Editing a minibinder against a bacterial translational machinery protein

The surface this binder covers combines strands, a helix and several loops, with aromatic side chains lying near a run of acidic ones. It belongs to a translational machinery protein from Alphaproteobacteria, and the sequence shown may be just one domain.

Target sequence: MSGHFHAVVWIDHHEARVFHFSASEADTIVVHPKDPVRHIHHKANSIGSGHASEDQEFLQNVTNALADAGAILVTGPANEKNVLVNHIAQHAPALKAKIQGVETLGHPTDGEVLALARKFFWEDHQEPPRVS

The starting binder, a helical protein of 85 residues: MSEEELLKLVEEILELTKKGYPRERRKLLEEIIEYLKLTKKELDEFQYAFSKYKYAVKGGNEELAEKYAKEFIEFVLEVFRRKNQ

The two are predicted to dock like this:
Amino acid sequence: MSGHFHAVVWIDHHEARVFHFSASEADTIVVHPKDPVRHIHHKANSIGSGHASEDQEFLQNVTNALADAGAILVTGPANEKNVLVNHIAQHAPALKAKIQGVETLGHPTDGEVLALARKFFWEDHQEPPRVS
Amino acid sequence: MSEEELLKLVEEILELTKKGYPRERRKLLEEIIEYLKLTKKELDEFQYAFSKYKYAVKGGNEELAEKYAKEFIEFVLEVFRRKNQ
């Protein structure tokens, strides 16, 4: 058996780092926006569907990179993680059901993302709240 | 432990998962992992098989949960028998 059940993504407006992992292994996929210059340039009369299509294309590529996971943790420093979750809810609702958490995480190393994700899933972070 | 005792532990894990007792379930999972002396690869397969069941239960998909429960039981017993050859 060589598949990985769990995935975590760290996403901001520049990139997404998708990790498919097990207790002992991890594979990484990095997704970038197709034309990052258009994300920082505001042109008159360039607000057509092209810009929306490029943002949706980035989010869809991240969604595709996550598609094989059985359980997903979404992370990121700011709002792009929420934009991704909304995109998944709209365009891949079966995958949305596999998102087990959304966590704010600054600029972590790959190792820090993996460690957080492994701890999150082993501790069953999605349990009902308990008073202890 | 015997094969019968192992099966009983696995069945208890499945029930604790349905009832939402993750701390108790985790203890039993750790007992099985230690008892079977799972290699790294076997541990990955073990966690994969259990996770399919756990998340089918959390998602309310009773048919998938039953399928994955059988697969998890079969995996654990297969490992047990292989290591006791």

Every structure and outcome here is computed, and none is measured. Each trial edits the best binder so far, called the parent.

Trial 1 makes p.Ile13Val in the binder's first helix, where Ile13 has no lasting contact with the target. Under this edit, predicted binding is essentially unaffected. Valine also stays off the target, so losing one carbon probably matters little, although binder Ile33 now meets target Trp122. The parent stays.

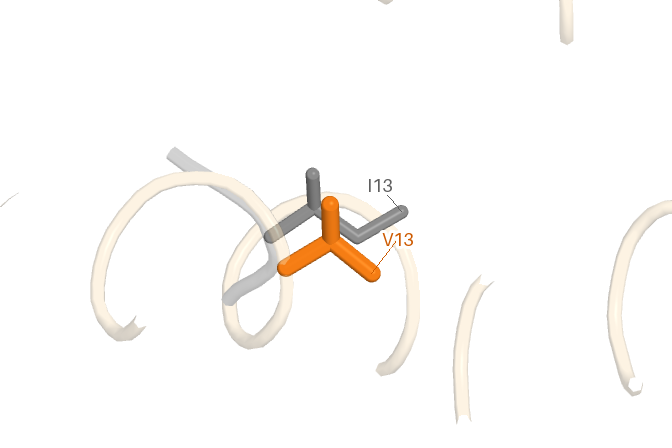
The site of p.Ile13Val, with the old side chain gray and the new one orange; target residues, blue in close-ups, are too distant to appear. Each close-up shows one of several predicted models, with close polar atoms joined by dashes; a bond that most other predictions lack is treated as absent in the text.

Trial 2, p.Tyr48Lys, replaces a third-helix ring that rests against target Met1, Gly3, His4 and Phe5. Carrying it, the modelled complex appears about as stable as the parent, which is retained. Lysine hydrogen-bonds to the backbone of target Gly3, and binder Ser51 and Tyr55 pick up target His6 and Phe121, perhaps offsetting the lost packing.

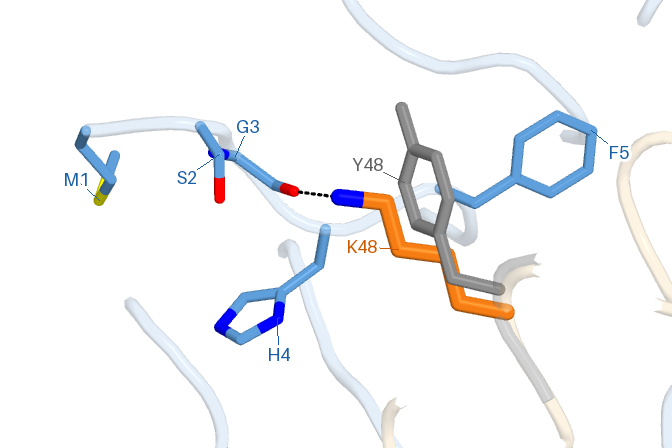
The edit p.Tyr48Lys beside target Met1 through Phe5.

Trial 3 tries p.Tyr55Arg further along that helix, where tyrosine touches target Phe5, Ala71 and Gln100. The prediction is a regression from the parent. The variant cannot be placed reliably, but a flexible, charged chain plausibly suits this largely nonpolar patch less than a ring does.

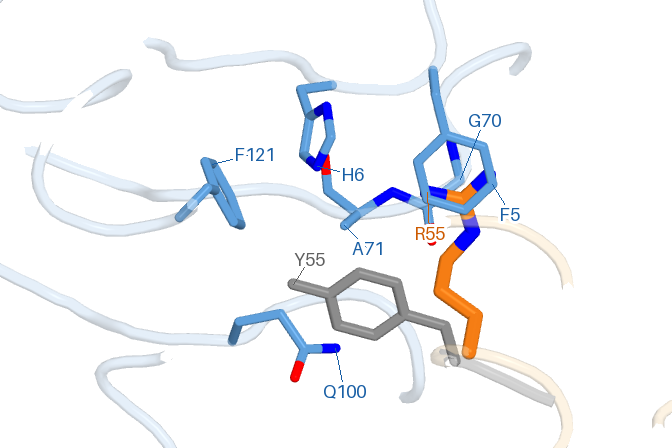
The edit p.Tyr55Arg, laid onto the parent's pose, near target Phe5, Ala71 and Gln100.

Trial 4, p.Arg25Phe, changes a second-helix arginine that forms a salt bridge with target Asp124. Introducing it lowers predicted affinity. No dependable arrangement emerges, and the likely difficulty is that phenylalanine offers a carboxylate neither a charge nor a hydrogen bond.

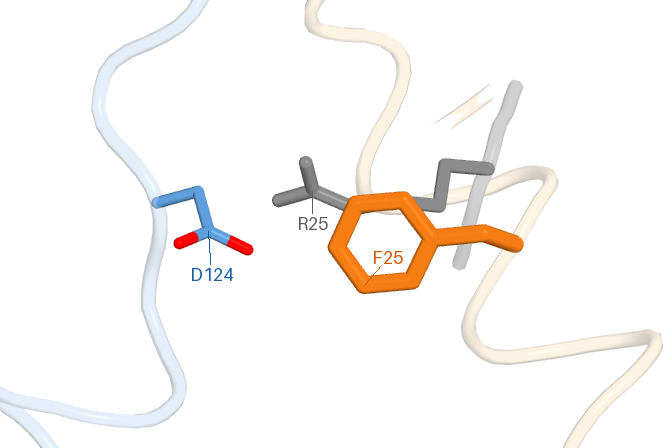
The edit p.Arg25Phe beside target Asp124.

Trial 5 makes p.Gln47Lys in the third helix, where glutamine only grazes target Ala23 and Trp122. Under this edit, predicted binding is far better. Lysine lies against Trp122 and the binder shifts: its Arg26 gains a salt bridge to target Asp124 and its Tyr48 reaches target His6, while its Asp44 releases target Ser22 and Ala23. A long chain with a positive tip suits tryptophan's electron-rich ring, which may favor the new position. This variant becomes the parent.

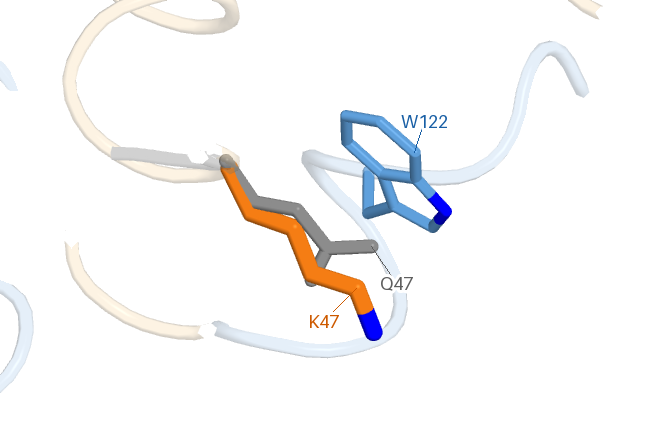
The edit p.Gln47Lys beside target Trp122, with the old binder laid onto the new pose.

Trial 6 is p.Tyr48Leu, at a tyrosine that now touches target His6, Ser22 and Ala23. With leucine, the modelled complex appears far less stable than the parent. Its placement is uncertain, so contacts cannot explain the loss, though this parent may depend on the larger ring.

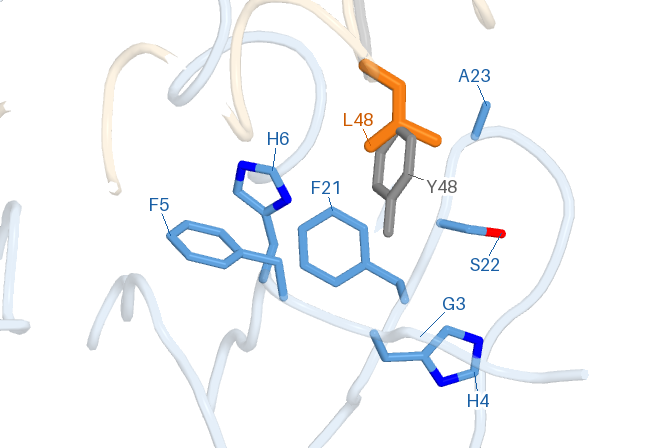
The edit p.Tyr48Leu, laid onto the parent's pose, near target His6, Phe21, Ser22 and Ala23.

Trial 7, p.Lys54Phe, replaces a third-helix lysine that pairs with target Asp124 and hydrogen-bonds to the backbone of target Phe121 and Trp122. The computed result is a large step back. Phenylalanine leans on target His125 instead, and binder Arg25 loses its own bridge to Asp124. The lysine's amino group seems to be an anchor that a ring cannot replace.

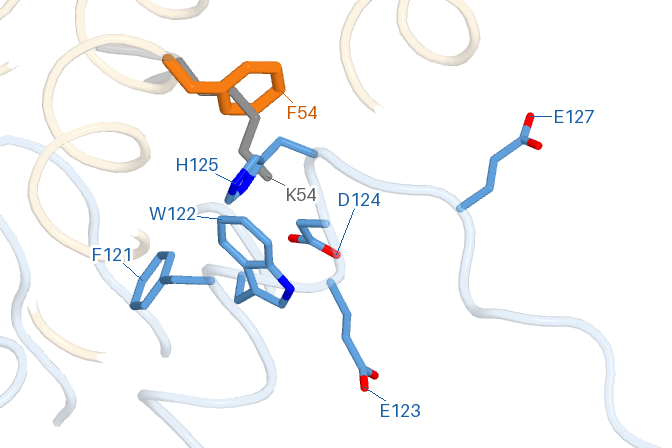
The edit p.Lys54Phe among target Phe121, Trp122, Asp124 and His125.

Trial 8 combines p.Tyr21Ser, at a loop residue touching target Arg130, with p.Lys47Leu, at the lysine against target Trp122. Introducing the pair lowers predicted affinity. Serine makes no lasting contact, leucine only brushes target Ala23 and Trp122, and the binder shifts, breaking the bridge from its Arg26 to target Asp124. This resembles trial 5 in reverse, though either edit could contribute.

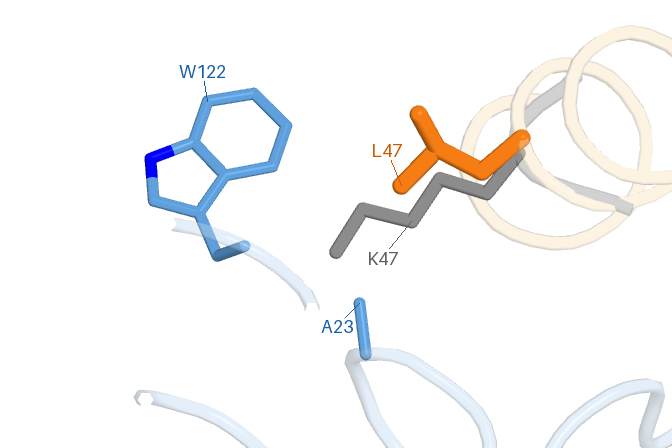
The edit p.Lys47Leu near target Ala23 and Trp122, with the old binder laid onto the new pose.

Trial 9, p.Lys47Arg, puts a different positive side chain where lysine meets target Trp122. Under this edit, predicted binding is far worse. There is no trustworthy geometry to inspect, but charge alone seems insufficient, and arginine's broader tip may not fit.

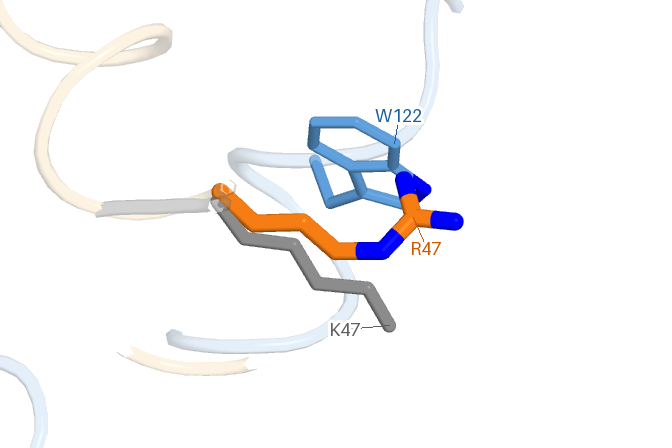
The edit p.Lys47Arg, laid onto the parent's pose, beside target Trp122.

Trial 10 makes p.Leu9Lys at a first-helix position with no persistent target contact. Carrying it, the modelled complex appears more stable, and the variant becomes the parent. Lysine stays off the target too. Binder Tyr48 and Ser51 gain contact with target Trp122 while binder Arg26 loses it, so the effect may be indirect; the contacts do not clearly explain it.

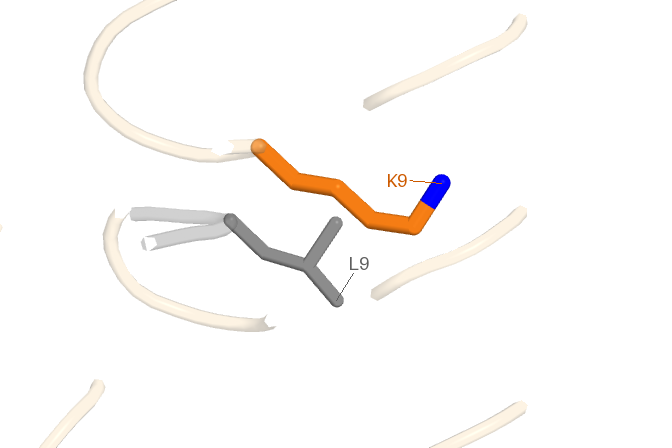
The site of p.Leu9Lys, with no target residue near enough to draw.

Trial 11 pairs p.Lys19Arg, at a first-helix residue free of steady contacts, with p.Tyr48Lys, at the ring touching target His6, Ser22, Ala23 and Trp122. The prediction is a large regression. Arginine reaches target Ser132, while the new lysine sits by target Gly3 and Phe5. The binder moves, and its Ser51 loses target Phe121 and Trp122. This trial alone cannot separate the two edits.

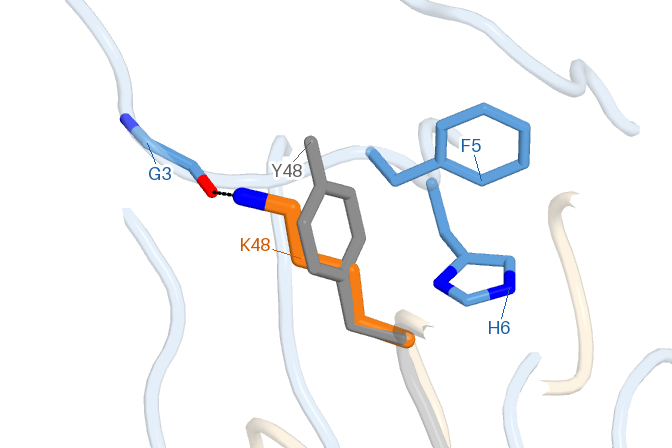
The edit p.Tyr48Lys in the paired variant near target Gly3, Phe5 and His6, with the old binder laid onto the new pose.

Trial 12 applies p.Tyr48Lys alone, replacing the same ring with the same contacts. Introducing it sharply lowers predicted affinity. Lysine settles against target Phe5, the binder shifts, and its Ser51 loses the same partners, so this edit is probably enough to explain trial 11. It was tolerated in trial 2, perhaps because binder position 48 then faced a different patch.

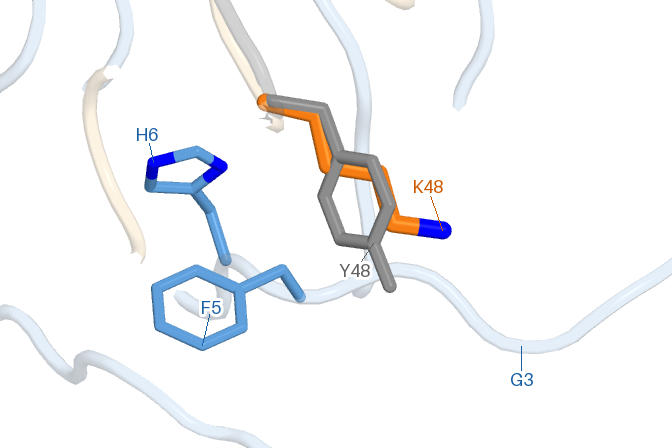
The edit p.Tyr48Lys alone near target Gly3, Phe5 and His6, with the old binder laid onto the new pose.

Trial 13 joins p.Arg25Tyr, at the salt bridge to target Asp124, with p.Tyr68Phe, at a fourth-helix ring touching target Phe5. Under these edits, predicted binding is better, and both are carried forward. Binder Phe68 keeps its contact, while Tyr25 rests against target Asp124 and hydrogen-bonds to it. Its hydroxyl may supply what phenylalanine lacked in trial 4, but neither edit can be credited alone.

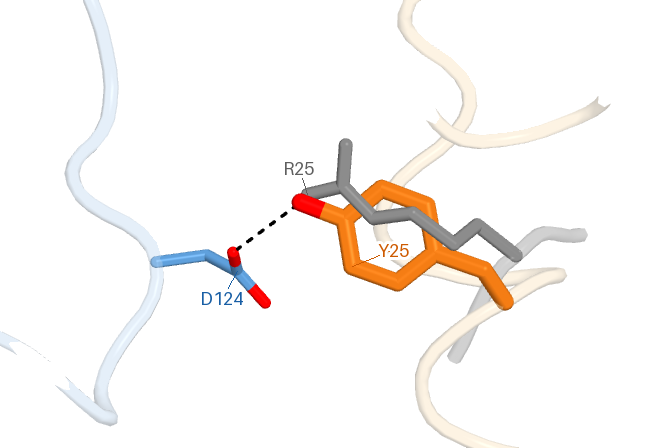
The edit p.Arg25Tyr beside target Asp124.

Trial 14 combines p.Glu34Lys, at a second-helix site without lasting target contact, and p.Tyr48Leu, at the ring against target His6, Ser22 and Ala23. Carrying both, the modelled complex appears more stable, making this the new parent. Binder Lys34 stays clear, while Leu48 keeps the tyrosine's partners and adds target Phe21, a natural match for a nonpolar chain. The contrast with trial 6 could reflect Lys34 or the edits adopted in between.

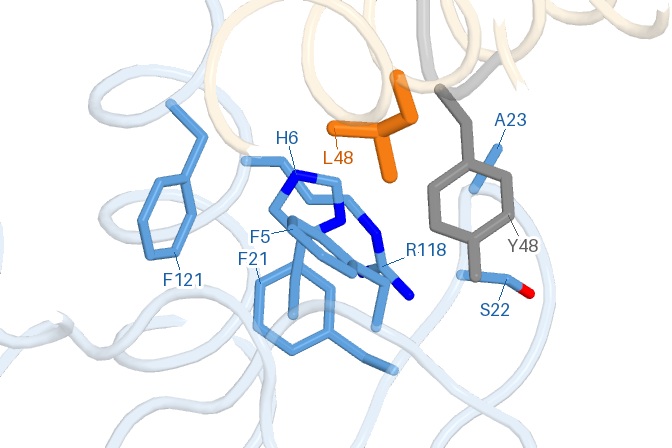
The edit p.Tyr48Leu among target His6, Phe21, Ser22 and Ala23.

Trial 15, p.Pro22Gln, changes a second-helix proline lying against target Asp124. The prediction shows no real change from the parent, which stays. Glutamine makes the same contact, suggesting that it does not require proline's ring.

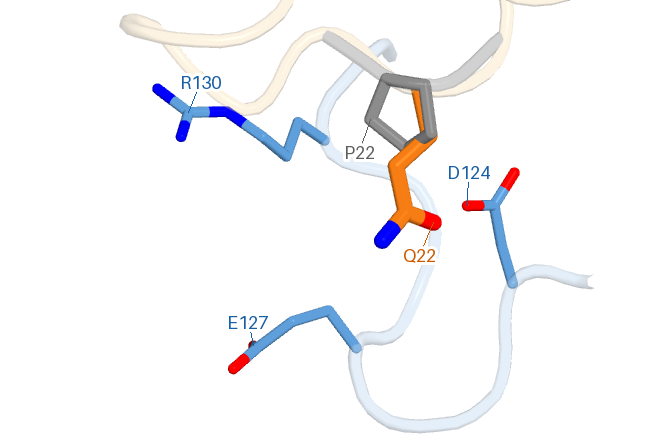
The edit p.Pro22Gln near target Asp124, Glu127 and Arg130.

Trial 16 couples p.Pro22Ile, at that same proline, with p.Lys58Tyr, at a third-helix lysine hydrogen-bonded to target Gln100. Introducing them greatly lowers predicted affinity. The variant has no reliable placement; losing the hydrogen bond or adding bulk at either site could be responsible.

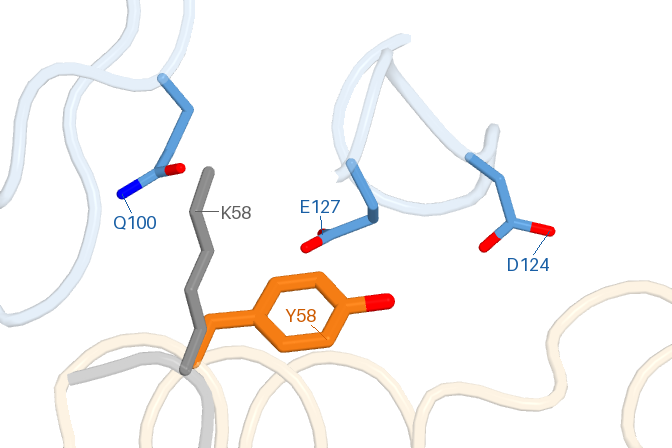
The edit p.Lys58Tyr, laid onto the parent's pose, with target Gln100, Asp124 and Glu127.

The best design is the one from trial 14, predicted to bind far better than the start and with a confidently modelled interface. It carries p.Leu9Lys, p.Arg25Tyr, p.Glu34Lys, p.Gln47Lys, p.Tyr48Leu and p.Tyr68Phe.

Final sequence: MSEEELLKKVEEILELTKKGYPREYRKLLEEIIKYLKLTKKELDEFKLAFSKYKYAVKGGNEELAEKFAKEFIEFVLEVFRRKNQ

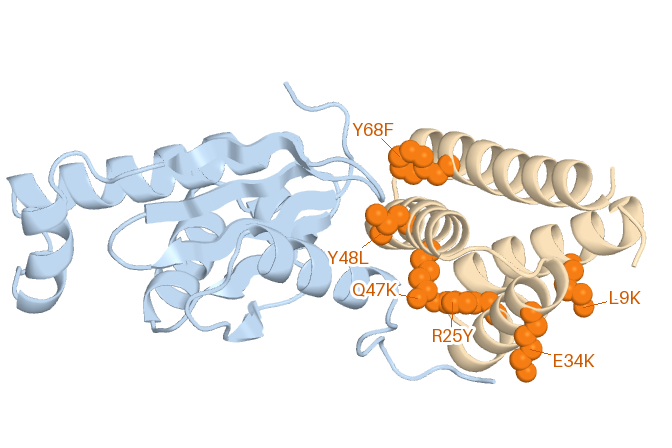
The whole final complex, with the target pale blue, the binder pale orange and side chains that differ from the start as orange spheres.

The predictions favor a binder that surrounds target Trp122 and gives target Asp124 polar partners. At the tryptophan, they prefer lysine at binder position 47, alongside the binder's nonpolar Leu29, Ile33 and Phe50. At the aspartate, they favor positive charge from binder Lys54 and Arg26, with a hydrogen-bond donor at position 25. Across the target's strands and neighboring loops, they favor a ring at binder position 55 and tyrosine or, depending on the other edits, leucine at 48.

The changes they disfavor in the binder are phenylalanine at 25 or 54, arginine at 47 or 55, isoleucine at 22 together with tyrosine at 58, and lysine at 48 once that position faces target His6 and Ser22. Positions off the interface can matter as well, as binder Lys9 shows, and an edit's predicted effect is worth checking again whenever the parent changes.